Mutating an antibody Fv against urease subunit beta

A lysine in a loop of urease subunit beta, part of the enzyme that hydrolyzes urea, sits among aspartate, phenylalanine and arginine side chains from the starting antibody's light chain. The target protein comes from Prochlorococcus marinus. All structures and binding effects here are computed predictions, and none is an experimental measurement.

Target sequence: MSYLIPGELIPEDGFIELNKGRETTTLKVANTSDRPIQIGSHYHFFESNKGLEFDRKKSLGKRLDIPAGTAIRFEPGDQREVNLVPYAGDRKIFGFNGLINNSLQQ

Starting antibody: VH: QITLKESGPTLVKPTQTLTLTCTVSGFSSSRYDVNWIRQPPGKALEWLGVIYRSGSTFYNAAFMSRLTITKDNSKNQVVLTMNNMDPVDTATYYCARKLQIRYSSYFGYWGQGTLVTVSS VL: DIQMTQSPSSLSASVGDRVTITCKASQDIYDFLAWYQQKPGKAPKLLIYDATSRATGVPDRFSGSGYGTDFTFTISSLQPEDIATYFCQQRFTLTYTFGQGTKLEIK

Folding the sequences together gives this model.
């Protein structure tokens, strides 16, 4: 099996089995804030809004295991499990919110 | 006015089960999570667990085998049950609620605490 | 679990002194750190959140700094009412952990 081409995003409509056999990570996630928080399928979950509480270390280098172009909306008080998958290859992850910069969540 | 108050026995014998009740007012346990935290004399605070507004729970792994947190939203009461108490479980027990600051939340509302002594 | 180690465990200072307390995390917790004040016989009170931000109503003499694993709490000019134990707390993981505390006394 070949690895993904550098810079290529895994899955879009019609899901490609390129990440078959990758380990999924299951995390309990709680939105303990009083505001909704939405996380897109491509977003580096580690960098998600601080209002989401979870074992953040286990999310490093990972994204939500959901169809490309979709998102999960965490309503205030939601507590549920999510599945994460690693990004393919050595793809760079650029954080623009939260832990590297000032909070940009409004 | 937001308040939390712990009630229950102050003396428990080894192997017995501790039951503490946190009565909250000024907010509803159906709308806010409630946490239990303890402080052994002269030692660091230890987070025990949370019951979320939904009724789901999450426990510190060190205690989860003998810890249960339940609630009765109609009475605004959150109950800590801890089995098989040992003298090392002697501590002041607090219930606490988080204070929201933008997207961050930290423990801003605490009960007065209740000292539970575990001895023969 | 993430271990939070405070230094010193106790200290004595005079009114007007600058007081510095440190907290070290066993792994990178970024800025997911709070400082609490606990006066004798009372529950803790939040002073600093997100490592550097003062909670509402907290006097300007209290400040926090740091990022990653090494954090500092400072009282710029110690007041008599500042007698307390001070704790750091991380919320980087769901299992919150606290420093063992620093007991501050006025000489």
């Amino acid at each position: 099996m070949s690895y993904l081409i550098p810079g290529e995003l895994i899955p879009e409509d019609g899901f490609i089995e390129l990440n078959k056999g990758r380990e999924t990570t299951t995390l309990k996630v709680a939105n303990t804030s009083d505001r909704p928080i939405q996380i897109g399928s491509h977003y580096h979950f580690f960098e998600s809004n601080k209002g989401l509480e979870f074992d953040r270390k286990k999310s490093l280098g990972k994204r939500l295991d959901i169809p490309a172009g979709t998102a999960i909306r965490f309503e205030p008080g939601d507590q549920r499990e999510v599945n994460l998958v690693p990004y393919a290859g050595d793809r760079k992850i650029f954080g623009f919110n939260g832990l590297i910069n000032n909070s940009l969540q409004q | 006015q937001i308040t939390l108050k712990e009630s229950g026995p102050t003396l428990v014998k080894p192997t017995q089960t501790l039951t503490l009740t946190c009565t909250v007012s000024g907010f509803s346990s159906s709308r806010y999570d409630v946490n239990w935290i303890r402080q052994p004399p002269g030692k660091a605070l230890e987070w025990l667990g949370v019951i979320y507004r939904s009724g789901s729970t999450f426990y510190n792994a060190a205690f989860m085998s003998r810890l249960t947190i339940t609630k009765d939203n109609s009475k605004n009461q959150v109950v800590l049950t801890m089995n098989n108490m040992d003298p090392v479980d002697t501590a002041t027990y607090y219930c606490a609620r988080k204070l929201q600051i933008r997207y961050s939340s930290y423990f801003g509302y605490w009960g007065q605490g209740t000292l539970v002594t575990v001895s023969s | 679990d993430i271990q939070m180690t405070q230094s010193p465990s106790s200290l004595s200072a005079s009114v007007g002194d600058r007081v510095t307390i440190t907290c070290k995390a066993s792994q990178d917790i970024y800025d997911f750190l709070a400082w609490y004040q606990q006066k004798p016989g009372k529950a803790p009170k939040l002073l600093i959140y997100d490592a550097t931000s003062r909670a509402t109503g907290v006097p300007d003499r209290f400040s926090g700094s740091g990022y990653g694993t090494d954090f500092t709490f400072t009282i710029s000019s110690l007041q008599p009412e500042d007698i307390a134990t001070y704790f750091c707390q991380q919320r980087f993981t769901l299992t919150y952990t606290f420093g063992q505390g620093t007991k501050l006394e006025i000489k």

Numbering is sequential along each chain, and antibody residues are marked heavy or light. That lysine is target Lys50. Nearby, target Glu53 meets both antibody chains, target Phe46, Arg56 and Lys57 lie against light-chain aromatic rings, and the heavy chain reaches the target segments around Thr32 and Gly77. Each candidate is made from and compared with the reference, the best design so far, which is initially the starting antibody.

1. What happens with heavy S104W and light F32G/R91Y? The modelled interface deteriorates sharply, and no reliable pose emerges. In the reference, heavy Ser104 grazes target Lys50, light Phe32 rests against target Lys50 and Arg56, and light Arg91 bonds to the Lys50 backbone and pairs with target Glu53. Lost packing, lost charge or added bulk could each be responsible.

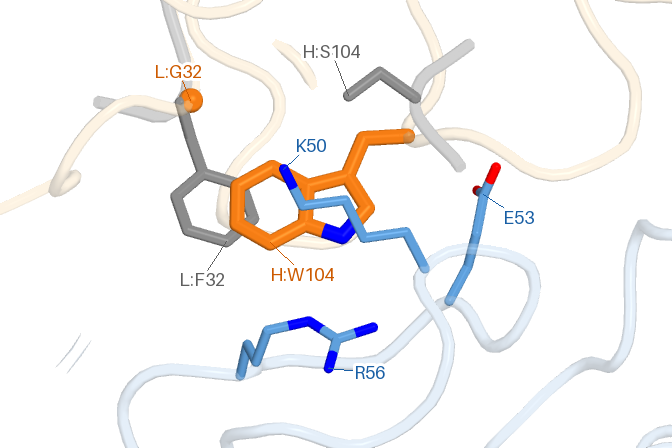
Heavy S104W and light F32G near target Lys50, Glu53 and Arg56, with the old binder laid onto the new pose, old side chains gray, new ones orange and target residues blue. Each close-up shows one of several predicted models, with close polar atoms joined by dashes; some don't hold up in repeat predictions, and the text doesn't count them.

2. How does heavy S105N fare with light Y30V/D31Y? The predicted effect is negative. The mutations replace a serine that hydrogen-bonds to target Thr32 and Glu53, a ring lying on target Phe46, and an aspartate salt-bridged to target Lys50. The new pose is too uncertain to show what takes their place.

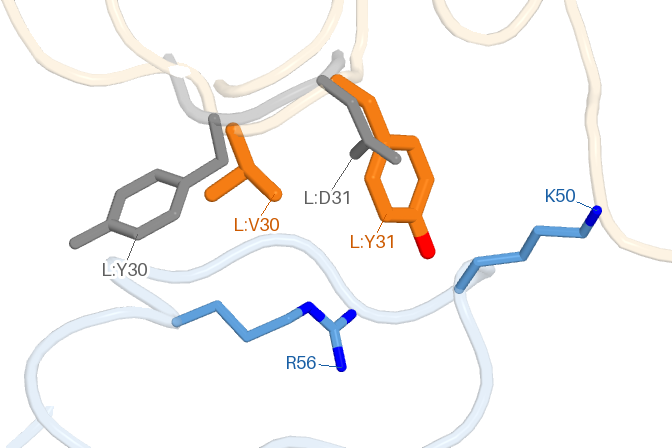
Light Y30V/D31Y near target Lys50 and Arg56, with the old binder laid onto the new pose.

3. What comes of heavy D33N/Q100K with light L94N? The computed effect is about neutral, so the reference stays. Heavy Asn33 meets target Gly77, and heavy Lys100 lies along target Thr32 to Asp34. Light Asn94 trades some of leucine's packing for hydrogen bonds to the target backbone at Lys28 and Phe54. Elsewhere heavy Ser56 loses its bond to target Gln79, and gains and losses appear to cancel.

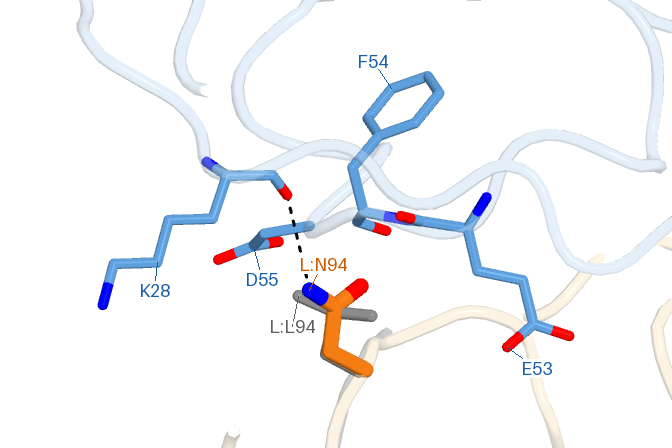
Light L94N with target Lys28, Glu53, Phe54 and Asp55.

4. What does light F92R do alone? It is computed to be strongly unfavorable. Light Phe92, in CDR-L3, lies against target Phe46, Arg56 and Lys57. The candidate cannot be placed reliably, but removing a ring and bringing positive charge to an already basic patch is a plausible cause.

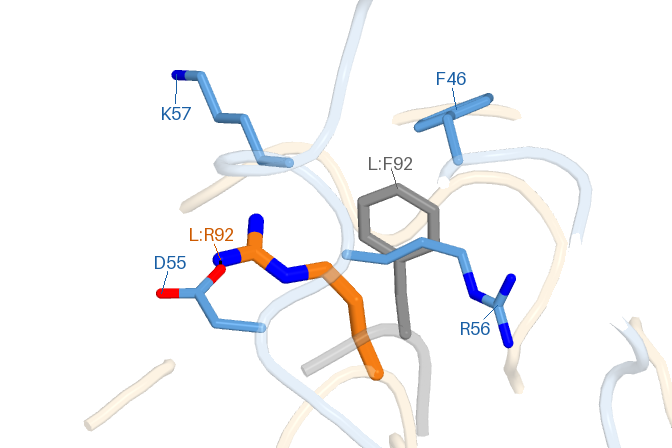
Light F92R with target Phe46, Asp55, Arg56 and Lys57.

5. And light Y96S alone? The modelled interface improves, and this candidate becomes the reference. The CDR-L3 tyrosine touches and hydrogen-bonds to target Glu53, whereas serine makes no lasting contact. The pose shifts: heavy Arg53 gains bonds to the target backbone at Thr32 and Ser33, and heavy Tyr32 meets target Asp34, while some CDR-H3 contacts go. The smaller residue may let the antibody settle better as a whole.

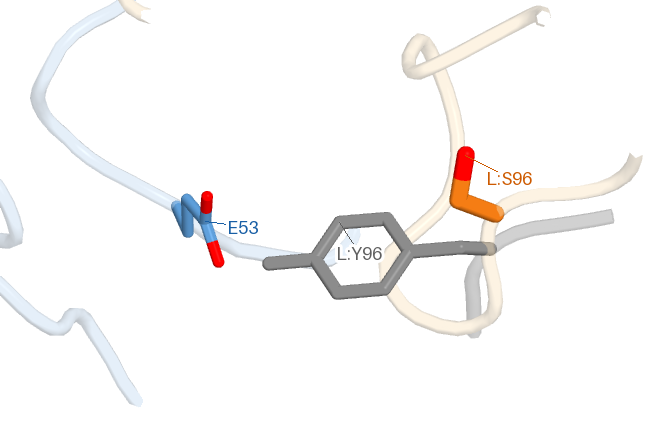
Light Y96S with target Glu53.

6. Where do heavy K98R/S105L and light L94T lead? The predicted effect is strongly negative, with no dependable pose. In the reference, heavy Lys98 forms a salt bridge with target Glu53, heavy Ser105 brushes target Thr32, and light Leu94 covers target Glu53 and Phe54. Arginine keeps the charge, but its broader tip may not fit that bridge, though this candidate cannot separate the mutations.

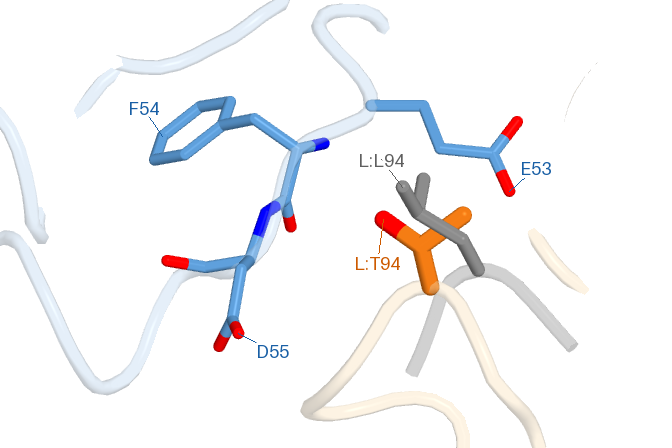
Light L94T with target Glu53, Phe54 and Asp55.

7. What about heavy Y103D with light L94T? The pair is computed to be unfavorable. Heavy Asp103 still touches target Asn49, while its backbone bond moves from target Lys50 to Gly51. Light Thr94 adds bonds to the target backbone at Phe54 and Asp55. However, heavy Ser54 and Ser56 lose their hydrogen bonds to target Gln79, which may outweigh the additions.

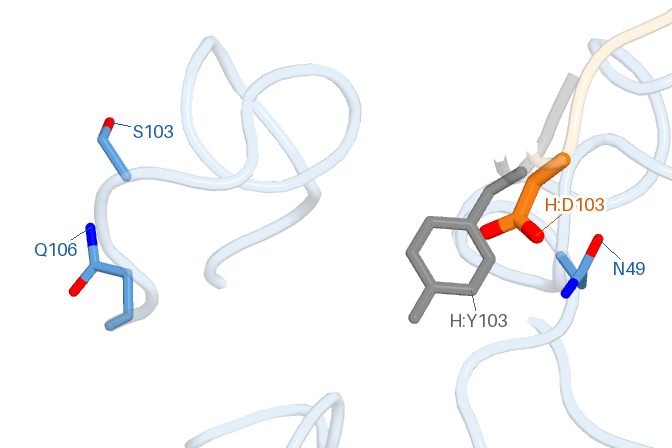
Heavy Y103D with target Asn49, Ser103 and Gln106.

8. How does light D31L play out? The modelled interface deteriorates greatly, leaving the pose unresolved. Light Asp31, in CDR-L1, forms a salt bridge with target Lys50. Leucine has a similar branched outline but no charge, which suggests that this position needs to compensate the lysine.

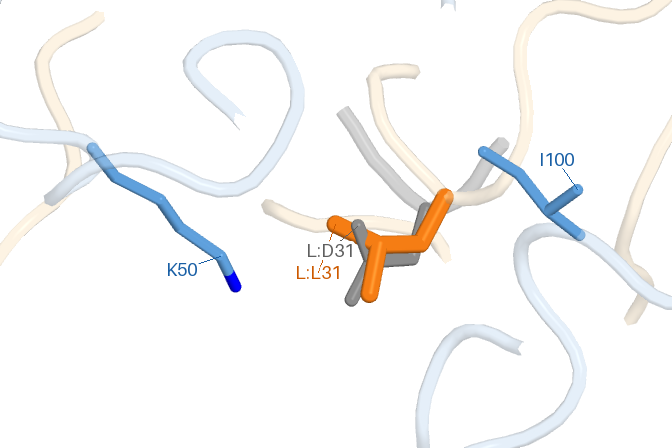
Light D31L with target Lys50 and Ile100.

9. What follows from heavy Y103L/S105M? The prediction is essentially unchanged, and the mutations are not kept. In CDR-H3, Leu103 retains the backbone bond with target Lys50 but leaves target Asn49, while Met105 settles against target Ser33. A bond between backbones needs no particular side chain, which may explain why the ring can go.

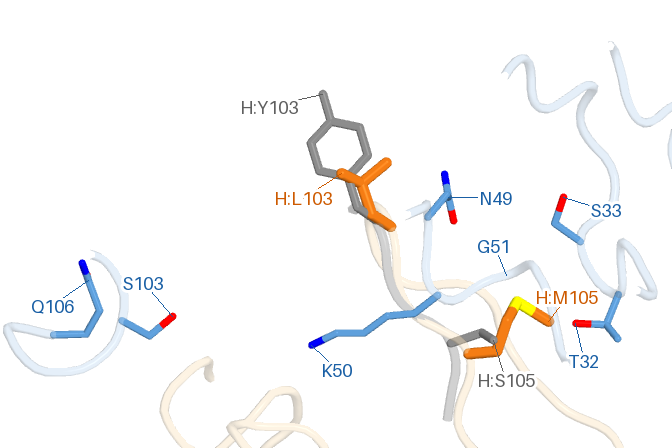
Heavy Y103L/S105M with target Thr32, Ser33, Asn49, Lys50 and Gly51.

10. What is the effect of heavy S54Q with light Q27Y? It is computed to be unfavorable. Light Tyr27 makes fuller contact with target Lys57, but the longer heavy Gln54 bonds to the backbone of target Gly77 in place of serine's bond to target Gln79. Heavy Arg53 also loses its bonds to the target backbone at Thr32 and Ser33, a possible source of the cost.

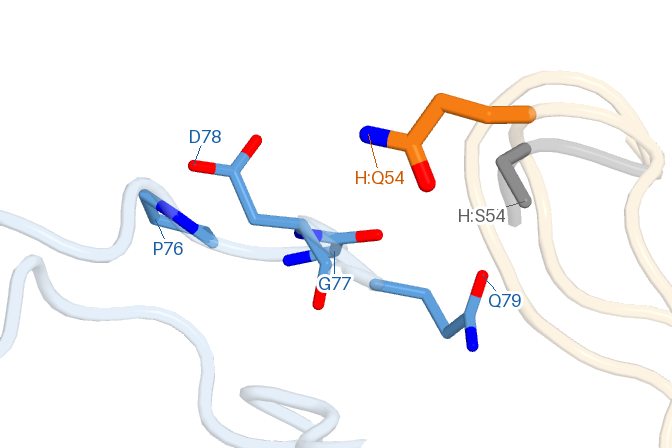
Heavy S54Q with target Pro76, Gly77, Asp78 and Gln79.

11. How does light F32D/F92W compare? The predicted effect is severely negative, and no trustworthy pose results. The reference phenylalanines together cover target Phe46, Lys50, Arg56 and Lys57. Aspartate might seem suited to basic neighbors, but lysine and arginine also have long hydrocarbon stems that a ring can cover. Tryptophan, meanwhile, may be too large.

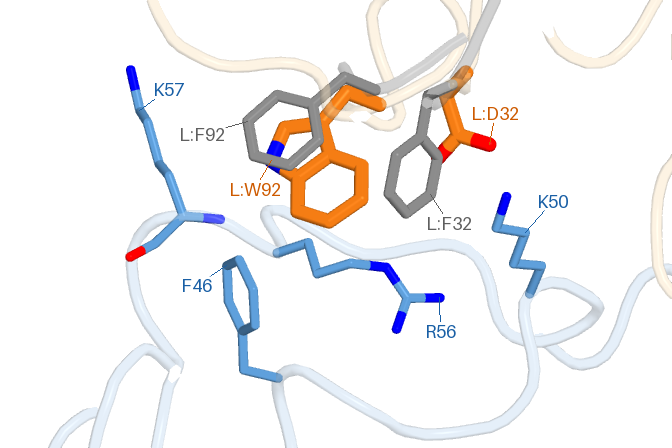
Light F32D/F92W with target Phe46, Lys50, Arg56 and Lys57.

12. What do heavy R53L and light D50Q bring? The modelled interface deteriorates markedly, with no clear placement of the antibody. Heavy Arg53 bonds to the target backbone at Thr32 and Ser33 and leans on target Pro76 and Gly77, while light Asp50 pairs with target Lys50. Leucine's side chain cannot donate hydrogen bonds and glutamine cannot form a salt bridge, so either loss could matter.

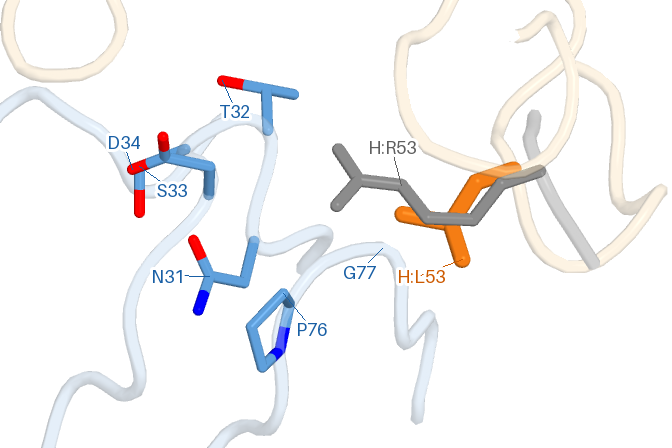
Heavy R53L with target Thr32, Ser33, Pro76 and Gly77.

13. What does light F32Y change? It is computed to be highly unfavorable. The ring stays against target Lys50 and Arg56, and the hydroxyl even adds a hydrogen bond to Arg56, so local contacts do not explain the result. The cost may lie farther away, where heavy Ser54 loses its bond to target Gln79 and heavy Tyr103 its backbone bond with target Lys50.

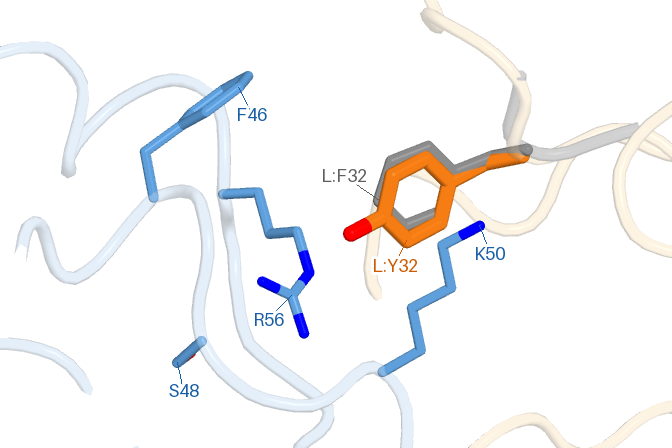
Light F32Y with target Phe46, Ser48, Lys50 and Arg56.

14. How does heavy Y103E fare with light T52I? The predicted effect is positive, and both mutations enter the reference. Like tyrosine, heavy Glu103 touches target Asn49 and shares a backbone bond with target Lys50. Light position 52 has no stable target contact before or after, although nearby light Asp50 gains packing against Lys50. These small differences do not reveal which mutation helps.

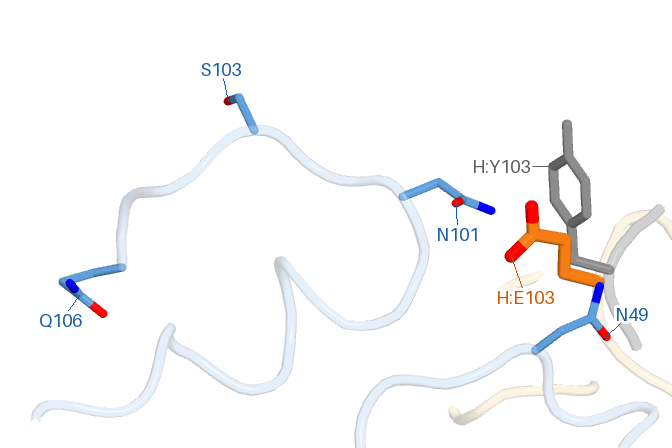
Heavy Y103E with target Asn49, Asn101, Ser103 and Gln106.

15. What happens with heavy K98R/S105L? The modelled interface deteriorates steeply. Heavy Arg98 turns to target Thr32, giving up lysine's salt bridge with target Glu53. Heavy Leu105 lies against target Lys50 where serine grazes Thr32, and heavy Arg53 loses its bonds to the target backbone. As in candidate 6, disturbing the Glu53 bridge is a plausible cause.

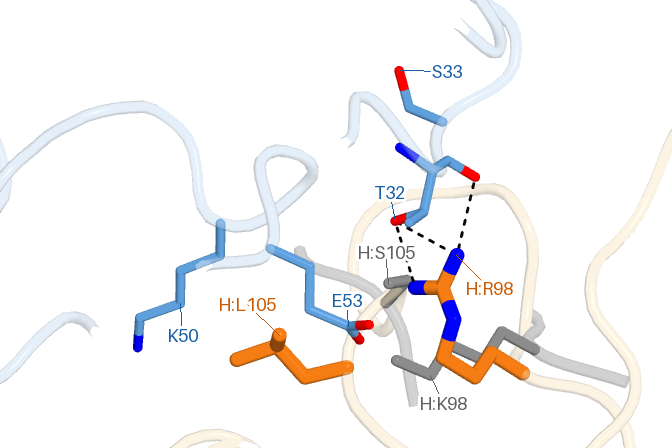
Heavy K98R/S105L with target Thr32, Ser33, Lys50 and Glu53.

16. What comes of heavy L99K/S105L with light L94T? The combination is computed to be favorable and becomes the reference. Heavy Leu105 now rests on target Thr32 and Ser33, a fuller contact than serine's. Heavy position 99 still makes no steady contact, and light Thr94 only skims target Glu53 where leucine covers Glu53 and Phe54. Credit cannot be assigned, but the tolerance of S105L and L94T here points to K98R as the likely liability in candidates 6 and 15.

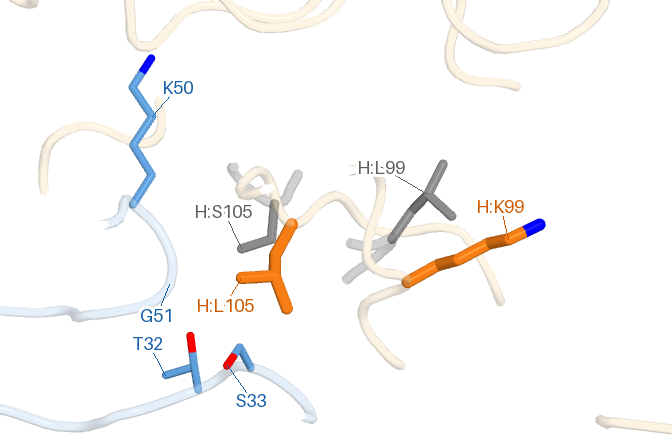
Heavy L99K/S105L with target Thr32, Ser33, Lys50 and Gly51.

The best design overall is candidate 16, carrying heavy L99K/Y103E/S105L and light T52I/L94T/Y96S. It is predicted to be far better than the starting antibody, with moderate confidence in its modelled interface.

Final antibody: VH: QITLKESGPTLVKPTQTLTLTCTVSGFSSSRYDVNWIRQPPGKALEWLGVIYRSGSTFYNAAFMSRLTITKDNSKNQVVLTMNNMDPVDTATYYCARKKQIRESLYFGYWGQGTLVTVSS VL: DIQMTQSPSSLSASVGDRVTITCKASQDIYDFLAWYQQKPGKAPKLLIYDAISRATGVPDRFSGSGYGTDFTFTISSLQPEDIATYFCQQRFTTTSTFGQGTKLEIK

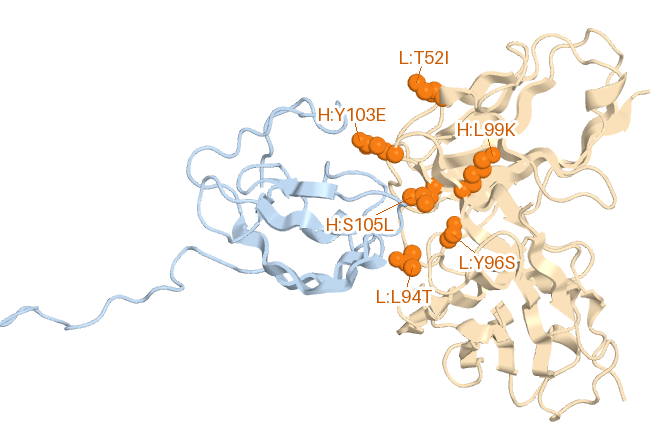
The whole final complex, with the target pale blue, the antibody pale orange and side chains that differ from the start as orange spheres.

So what does this target want from a binder? The predictions favor aspartates at light 31 and 50 to pair with target Lys50, with light Arg91 holding its backbone, and lysine at heavy 98 to pair with target Glu53. They favor phenylalanine at light 32 and 92, alongside light Tyr30, over target Phe46 and its basic neighbors. In CDR-H2, they favor heavy Arg53 bonding to the backbone of target Thr32 and Ser33, and small serines at heavy 54 and 56 facing target Gln79.

There is more freedom elsewhere. Serine is preferred to tyrosine at light 96, while glutamate at heavy 103 and leucine at heavy 105 belong to favorable combinations, though neither is tested alone. The predictions argue against positive charge at light 92, a hydrophobic replacement at light 31, and even the conservative-looking light F32Y and, probably, heavy K98R. An extra local hydrogen bond seems worth little when established contacts elsewhere are lost.